# Reading a minibinder's interface with an AsnC family regulator

The binder covers a surface of helix, strands and loops, where greasy side chains lie among polar and charged ones. That surface belongs to an AsnC family transcriptional regulator from Pseudomonadota, and the sequence shown may be just one domain of it.

Target: MPELDLIDRKIIVQLMEDATLPVALIADRVGLSQTPCWKRIRRLEQNGVIPRRVALADPAALGIQVEAFVLIEVSEQGAEAQAALCALRAETPEVMEIWRIAGEHDYLLRIAAPDIASFDAICHRLQTRVPLRRLNAHLALERIAFTTAYPLDTHP

Starting minibinder, 74 residues: SMKAKLDAMEGAGAGERQRLAEEIAKELIALLPRVSEAGVKRYLEYSIRNYSPEVRELALRVYDRRLREWHAAQ

Predicted complex (target, then binder):
């Protein structure tokens, strides 16, 4: 990865907070004219530091009323369990994230579903498709804090 | 959805309110034991927190009864 200088870091912070900012405004904030700012943004996109830009939607406005974190312990270690999880995610868009984790459980899933019944159905599918020893589900009550802006030092 | 059922309970007569409470409890009990007892109870308590005392009391009473039935069936 190319090294990020201070100006690159300042640009990245602006874009992580609001990717709709016009280049002129970003340039002014970081102390550049527009052309060099635009070129830096293009480089950050092309080298994968900013791989894409997406809108963030309100889950409730989309009818997503159940969010949950599901911890699983697999009964049969290896490629079969991971392949089954990948196939499940491909078929089940409600599975937002799958993490292989270190601890008493082997994987953590984040699930966003319209209702309890559909969440229950996803848990059943997981239990039938993946060789599980344990499944523990935790329903989220409230998202108290959320950000997609990674901490980045912009001090000289 | 559970929110829709709770909203409907606020305006419902006693029979319909009871029916909706039974549906909610049935859905929640179906999550056991994958979601812990404490977790399901806390989820219900949080979900009903802003509803009238009548709705909150009924939802909790029906849930507690179905939970006892679930335990007896284990």
């Amino acid at each position: 990865m190319p090294e990020l200088d201070l100006i690159d870091r300042k640009i990245i912070v602006q874009l992580m907070e609001d990717a709709t900012l016009p280049v002129a405004l970003i340039a002014d904030r970081v102390g550049l004219s527009q052309t060099p700012c635009w070129k830096r943004i293009r480089r950050l996109e092309q080298n994968g530091v900013i791989p894409r830009r997406v809108a963030l939607a309100d889950p409730a406005a989309l009818g997503i009323q159940v969010e949950a974190f599901v911890l699983i312990e697999v009964s049969e270690q290896g490629a079969e369990a991971q392949a089954a999880l990948c196939a499940l995610r491909a078929e089940t868009p409600e599975v937002m994230e799958i993490w292989r984790i270190a601890g008493e459980h082997d994987y953590l899933l984040r699930i966003a579903a319209p209702d309890i019944a559909s969440f229950d159905a996803i848990c059943h599918r997981l239990q039938t498709r993946v060789p599980l020893r344990r499944l523990n589900a935790h329903l989220a009550l409230e998202r108290i804090a959320f950000t997609t802006a990674y901490p980045l030092d912009t001090h000289p | 959805s559970m929110k829709a059922k709770l909203d409907a309970m606020e305006g419902a007569g006693a029979g319909e309110r009871q029916r909706l409470a039974e549906e909610i409890a049935k859905e929640l009990i179906a999550l056991l034991p994958r979601v812990s007892e404490a977790g399901v109870k806390r989820y219900l308590e949080y979900s009903i927190r802003n509803y009238s005392p009548e709705v909150r009391e009924l939802a909790l009473r029906v849930y507690d009864r179905r939970l006892r039935e679930w335990h007896a069936a284990q």

All structures and effects described here come from computational prediction, and real binding may differ.

At the start, binder L31 rests on target I116, F119 and D120, binder R34 forms a salt bridge with target D120, and the binder's third helix lies against target L141. Throughout, Q65 and all higher-numbered residues named belong to the target, and lower-numbered ones to the binder. Each variant is built from the current lead, the best design so far, and compared with it.

## 1. R34W and Y46R

Were the binder to carry R34W and Y46R, how would it fare against the target?

Prediction: Likely far better than the starting design. This variant becomes the current lead.

On the second helix, W34 trades arginine's salt bridge with D120 for a hydrogen bond. It keeps the packing on C123 and L135 and the backbone hydrogen bond to A137, and now packs on H124 and on Q127, arginine's former hydrogen-bond partner. R46 rests on L141 as tyrosine did. The broad indole ring plausibly drives the gain, though neither mutation is tested alone.

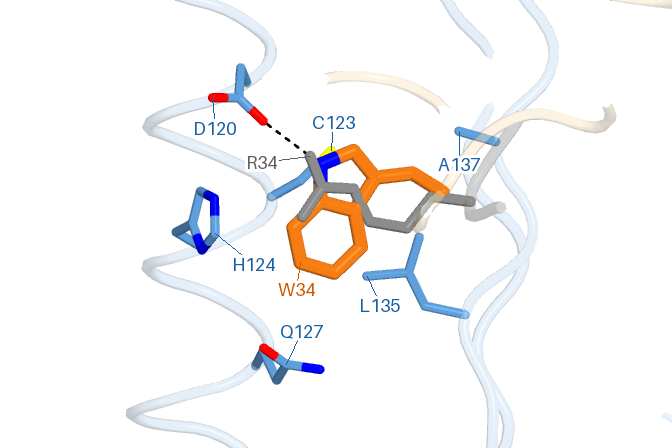
R34W beside target D120, C123, H124, Q127, L135 and A137, with the old side chain gray, the new one orange and target residues blue. In every panel, a dashed line is a polar contact in that particular model; the text counts only contacts that most of the models share.

## 2. A30P, R46F and Y51R

Do A30P, R46F and Y51R damage binding?

Prediction: They do; binding suffers, and the lead stands.

F46 keeps the contact with L141 and adds E142. P30 only grazes D120, like alanine, and loop position 51 has no lasting target contact either way. These contacts do not explain the loss, but proline lacks a backbone NH and may disturb the second helix.

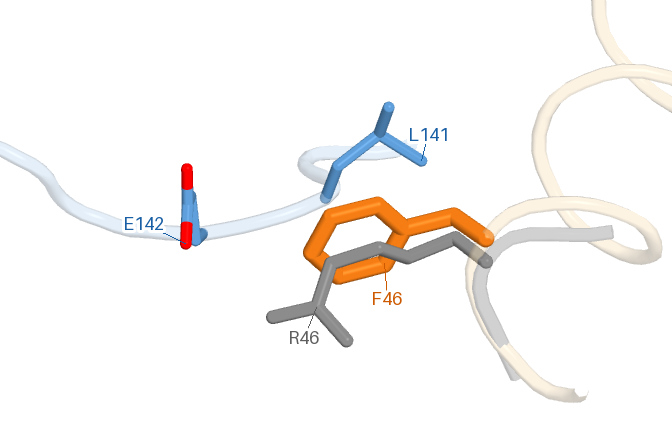
R46F beside target L141 and E142.

## 3. S1E, L31M and R42Q

Could S1E, L31M and R42Q cost the binder some of its grip?

Prediction: Yes, the grip loosens greatly, so none is kept.

At the binder's tip, E1 loses serine's hydrogen bond to Q65 and brings negative charge against D115. M31 retains I116 and reaches L139, but leaves F119 and D120. Position 42 just brushes L141 before and after. Charge repulsion and the loss of leucine's branched shape may both contribute.

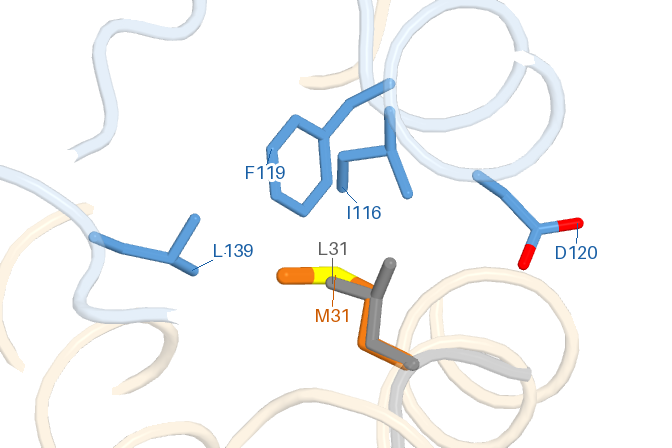
L31M beside target I116, F119, D120 and L139.

## 4. L28P and L31A

What do L28P and L31A do to the strength of the complex?

Prediction: They weaken it severely, and the lead is unchanged.

Both leucines on the second helix pack against I116. P28 loses that contact, A31 only skims I116 and L139, and M2 also comes off I116. A new salt bridge from R46 to E142 apparently cannot offset the lost hydrophobic packing and possible helix distortion.

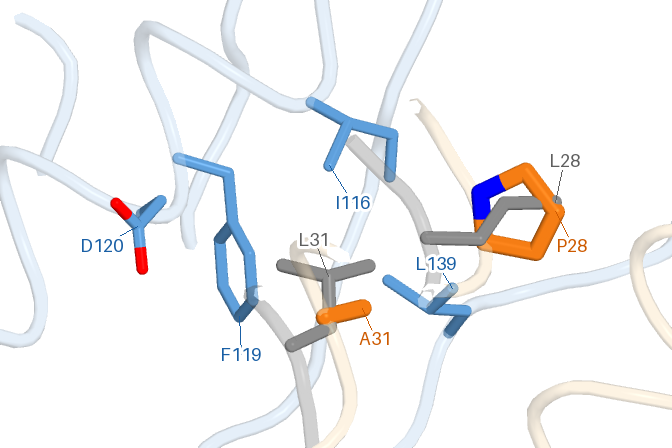
L31A and L28P with target I116, F119, D120 and L139.

## 5. E27D, W34F and Y51R

With E27D, W34F and Y51R, how would the binder compare with the current lead?

Prediction: Likely far worse, with no reliable binding arrangement. The lead stays.

In the lead, E27 grazes I116 and A117, and Y51 has no steady partner, which makes W34F the main suspect. Phenylalanine is smaller than tryptophan and lacks a ring NH to offer D120. The new contacts are unknown, so this remains an inference.

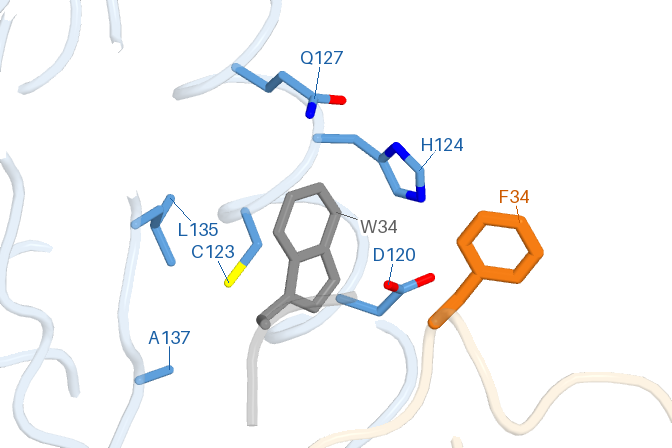
W34F laid onto the earlier design's pose, beside target D120, C123, H124, Q127, L135 and A137.

## 6. L28Q, Y43F and R46Y

Is binding harmed by L28Q, Y43F and R46Y?

Prediction: It is, badly, and the binder's placement becomes uncertain. All are dropped.

Q28 puts a polar amide where leucine meets I116. Y43F removes the hydroxyl from a third-helix ring that packs on I116, L139 and L141. Y46 restores the starting residue beside L141, so the other mutations seem likelier causes, though their effects cannot be separated.

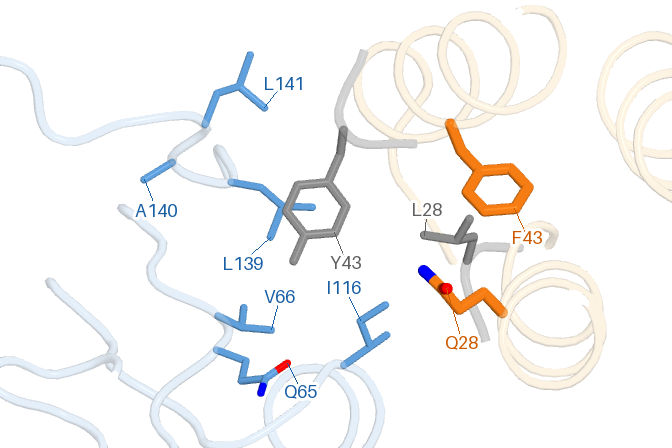
Y43F and L28Q laid onto the earlier design's pose, with target residues including I116, L139 and L141.

## 7. A30V, P33D and R46Q

Might A30V, P33D and R46Q loosen the binder's hold?

Prediction: Yes, the hold loosens, and the lead remains.

V30 presses on D120, which alanine only grazes. P33 lightly touches L135, whereas D33 sits near D120, where the like charges probably repel. Q46 preserves packing on L141. Elsewhere, M2 and Y43 lose I116 and L31 loses D120, suggesting a shifted fit.

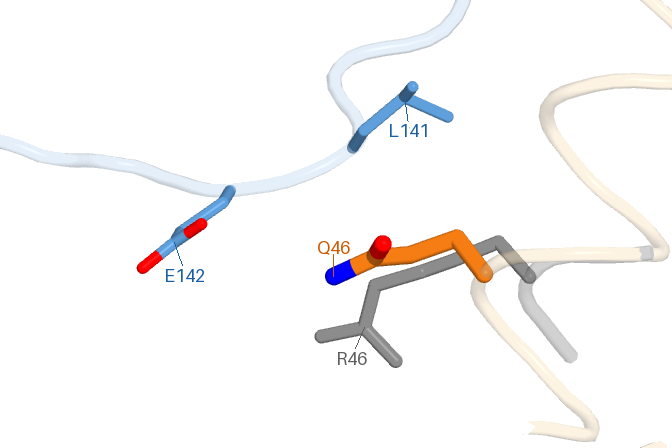
R46Q beside target L141 and E142.

## 8. K3L, Y43H and R46E

How do K3L, Y43H and R46E affect the strength of the complex?

Prediction: They weaken it sharply and are set aside.

H43, smaller and more polar than tyrosine, keeps L139 but loses I116 and L141, probably leaving this hydrophobic patch poorly covered. E46 still packs on L141, although its charge may suit nearby E142 poorly. On the first helix, position 3 merely brushes Q65 with either side chain.

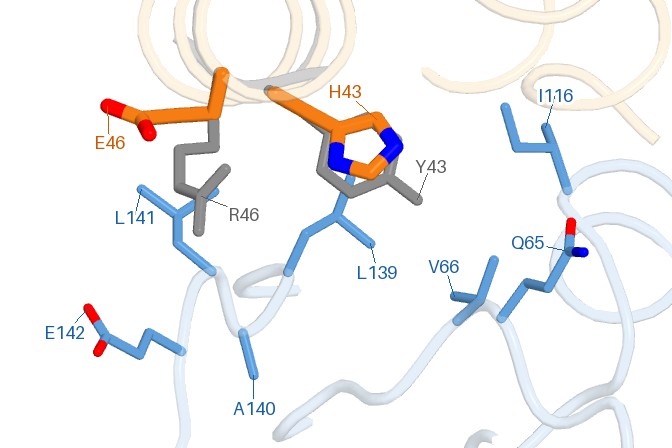
Y43H and R46E with target residues including I116, L139, L141 and E142.

## 9. M2V, R42Y and R46F

How would a binder bearing M2V, R42Y and R46F fare?

Prediction: Likely worse than the current lead, which keeps its place.

Y42 turns a glancing contact with L141 into packing, F46 adds E142 to L141, and S1 packs on Q65. However, the shorter V2 scarcely reaches I116, which methionine packs on, and Y43 loses I116 too. The additions may not repay that combined loss.

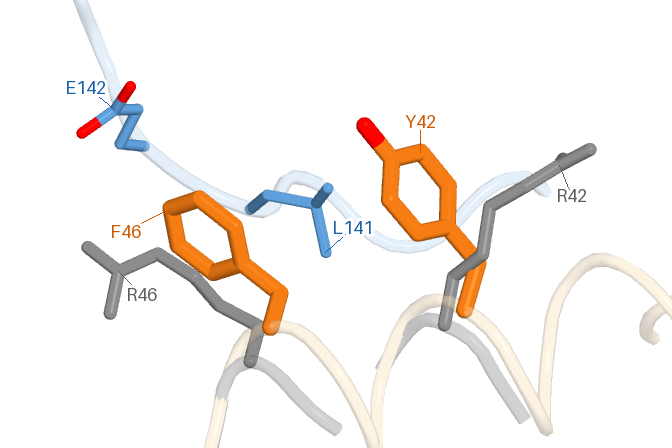
R46F and R42Y beside target L141 and E142.

## 10. P33R, A38E and R46F

Do P33R, A38E and R46F impair binding?

Prediction: They don't; binding improves. This variant becomes the current lead, carrying all three mutations along with W34.

Where proline only skims L135, the long R33 packs on H124 and hydrogen-bonds to Q127. F46 adds E142 to its L141 contact, position 38 stays without a steady partner, and L31 loses D120. Because R46F also appears in the weaker variants 2 and 9, R33 is a plausible source of the gain, though it is not isolated.

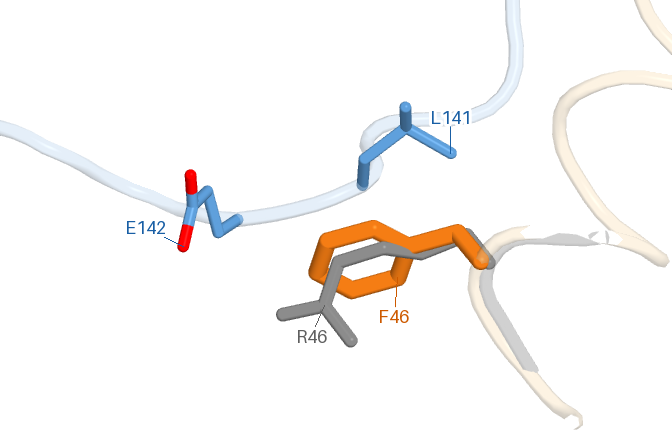
R46F beside target L141 and E142.

## 11. E27N, L28E and F46E

Could E27N, L28E and F46E take away some of the binder's grip?

Prediction: Yes, much of it, so the lead stands.

Positions 27 and 28 only graze I116 before and after. E46 keeps L141 but stops packing on E142, while M2 loses I116 and V35 loses L139. R42 gains packing on L141, and Y43 a hydrogen bond to the Q65 backbone. Acidic side chains near hydrophobic I116 and acidic E142 may outweigh those gains.

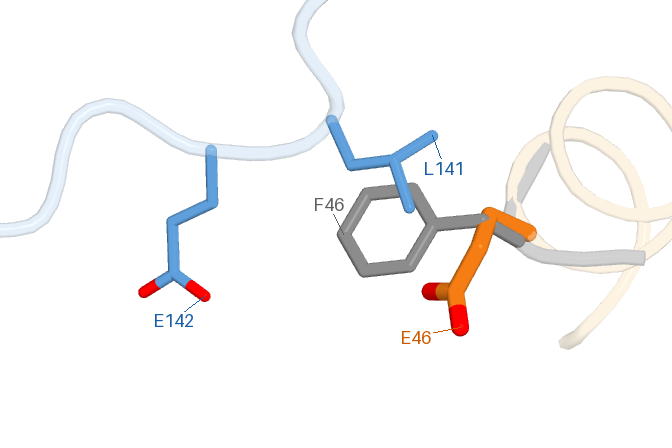
F46E beside target L141 and E142.

## 12. M2S and F46K

What do M2S and F46K do to the stability of the complex?

Prediction: Nothing notable, and the lead is retained.

S2 hardly reaches I116, but L28 now packs there, as K3 does on Q65 and L31 on D120. K46 gives up E142, yet packs on L141 and hydrogen-bonds to its backbone. These exchanges seem to balance, suggesting that neither M2 nor a ring at 46 is essential.

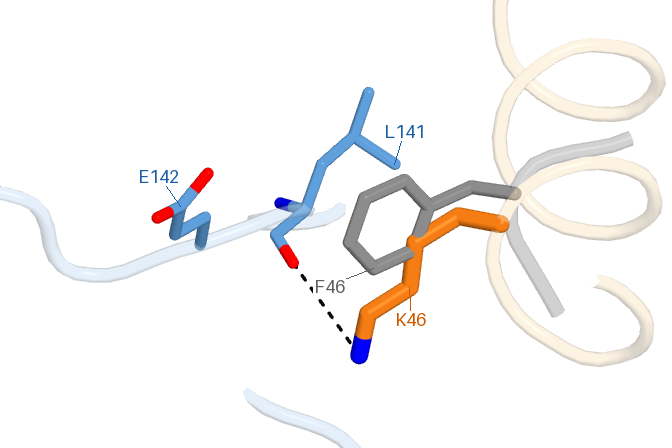
F46K beside target L141 and E142.

## 13. R33L, W34L and F46L

Were the binder to carry R33L, W34L and F46L, how would it compare?

Prediction: Likely far worse than the current lead, with no dependable placement on the target. None is kept.

Leucine's side chain can reproduce neither R33's hydrogen bond to Q127 nor W34's to D120, and it offers less surface than the indole. L46 also replaces the ring on L141 and E142. As in variant 5, losing W34 is a likely contributor, but the new contacts are unknown.

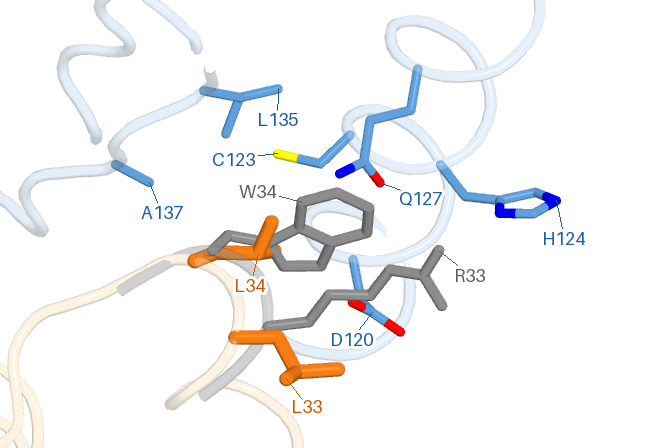
W34L and R33L with target D120, C123, H124, Q127, L135 and A137.

## 14. L28F and A30E

Do L28F and A30E hurt binding?

Prediction: They do; binding declines, and the lead holds.

The larger F28 packs on I116, which leucine only brushes in this lead, but M2 loses its contact there. E30 replaces alanine's light touch on D120 with a nearby negative charge. Repulsion probably combines with an unproductive exchange at I116.

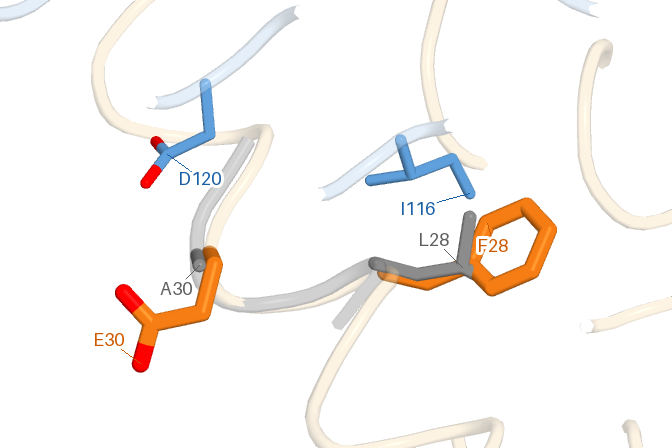
L28F and A30E beside target I116 and D120.

## 15. L28V, L31F and R33Y

Might L28V, L31F and R33Y slacken the binder's grip?

Prediction: Yes, drastically, and no trustworthy binding arrangement emerges. The lead is unchanged.

F31 may be too bulky for leucine's seat on I116 and F119. Y33 replaces the flexible arginine that reaches H124 and Q127, while V28 shortens a side chain already at the edge of I116. Any of these could contribute.

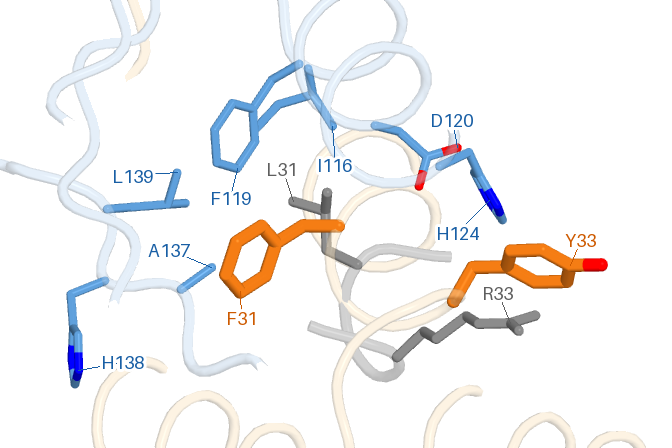
L31F and R33Y with target residues including I116, F119, D120 and H124.

## 16. M2V and A30D

What effect do M2V and A30D have on the strength of the complex?

Prediction: They weaken it, and neither is kept.

V2 withdraws to a light touch on I116, D30 grazes D120 as alanine does, and R33 moves its hydrogen bond from Q127 to H124. Since variant 12 tolerates a short residue at position 2, suspicion falls on aspartate, which favors helices less than alanine and shares D120's charge.

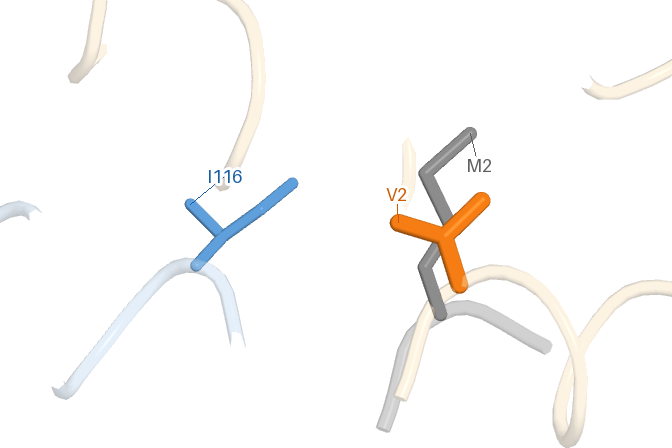
M2V beside target I116.

## The resulting design

Variant 10 is the best overall, with a confidently modelled interface and far better predicted binding than the start. It carries P33R, R34W, A38E and Y46F.

Final sequence: SMKAKLDAMEGAGAGERQRLAEEIAKELIALLRWVSEEGVKRYLEFSIRNYSPEVRELALRVYDRRLREWHAAQ

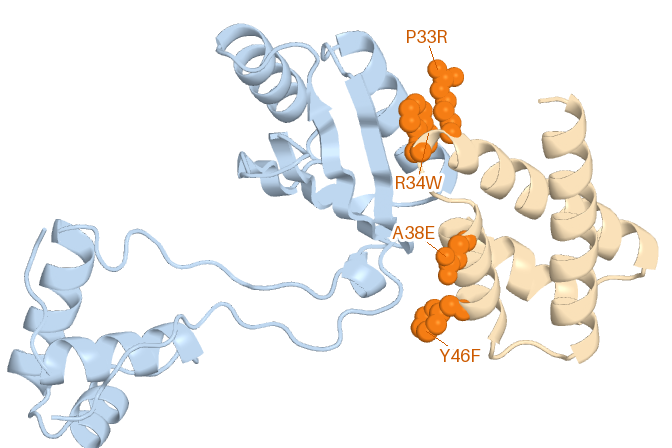
The whole final complex, with the target pale blue, the binder pale orange and side chains that differ from the start as orange spheres.

## What this target wants

The predictions favor tryptophan at binder position 34, spreading over C123, H124, Q127 and L135 while hydrogen-bonding to D120 and, through its backbone, to A137. Next door, they favor arginine at 33, long enough to reach H124 and Q127.

The hydrophobic patch appears to want leucine at 31 for I116 and F119, and tyrosine at 43 for I116, L139 and L141, supported by V35 on A137 and L139. Every variant replacing L31, W34 or Y43 is predicted to bind far worse, although each includes other mutations. Position 46 is more forgiving, with phenylalanine, arginine and lysine all packing on L141 in competitive designs.

The predictions also favor keeping L28 and the small A30. They argue against new prolines in the second helix and against acidic side chains near the target's D115, D120 and E142.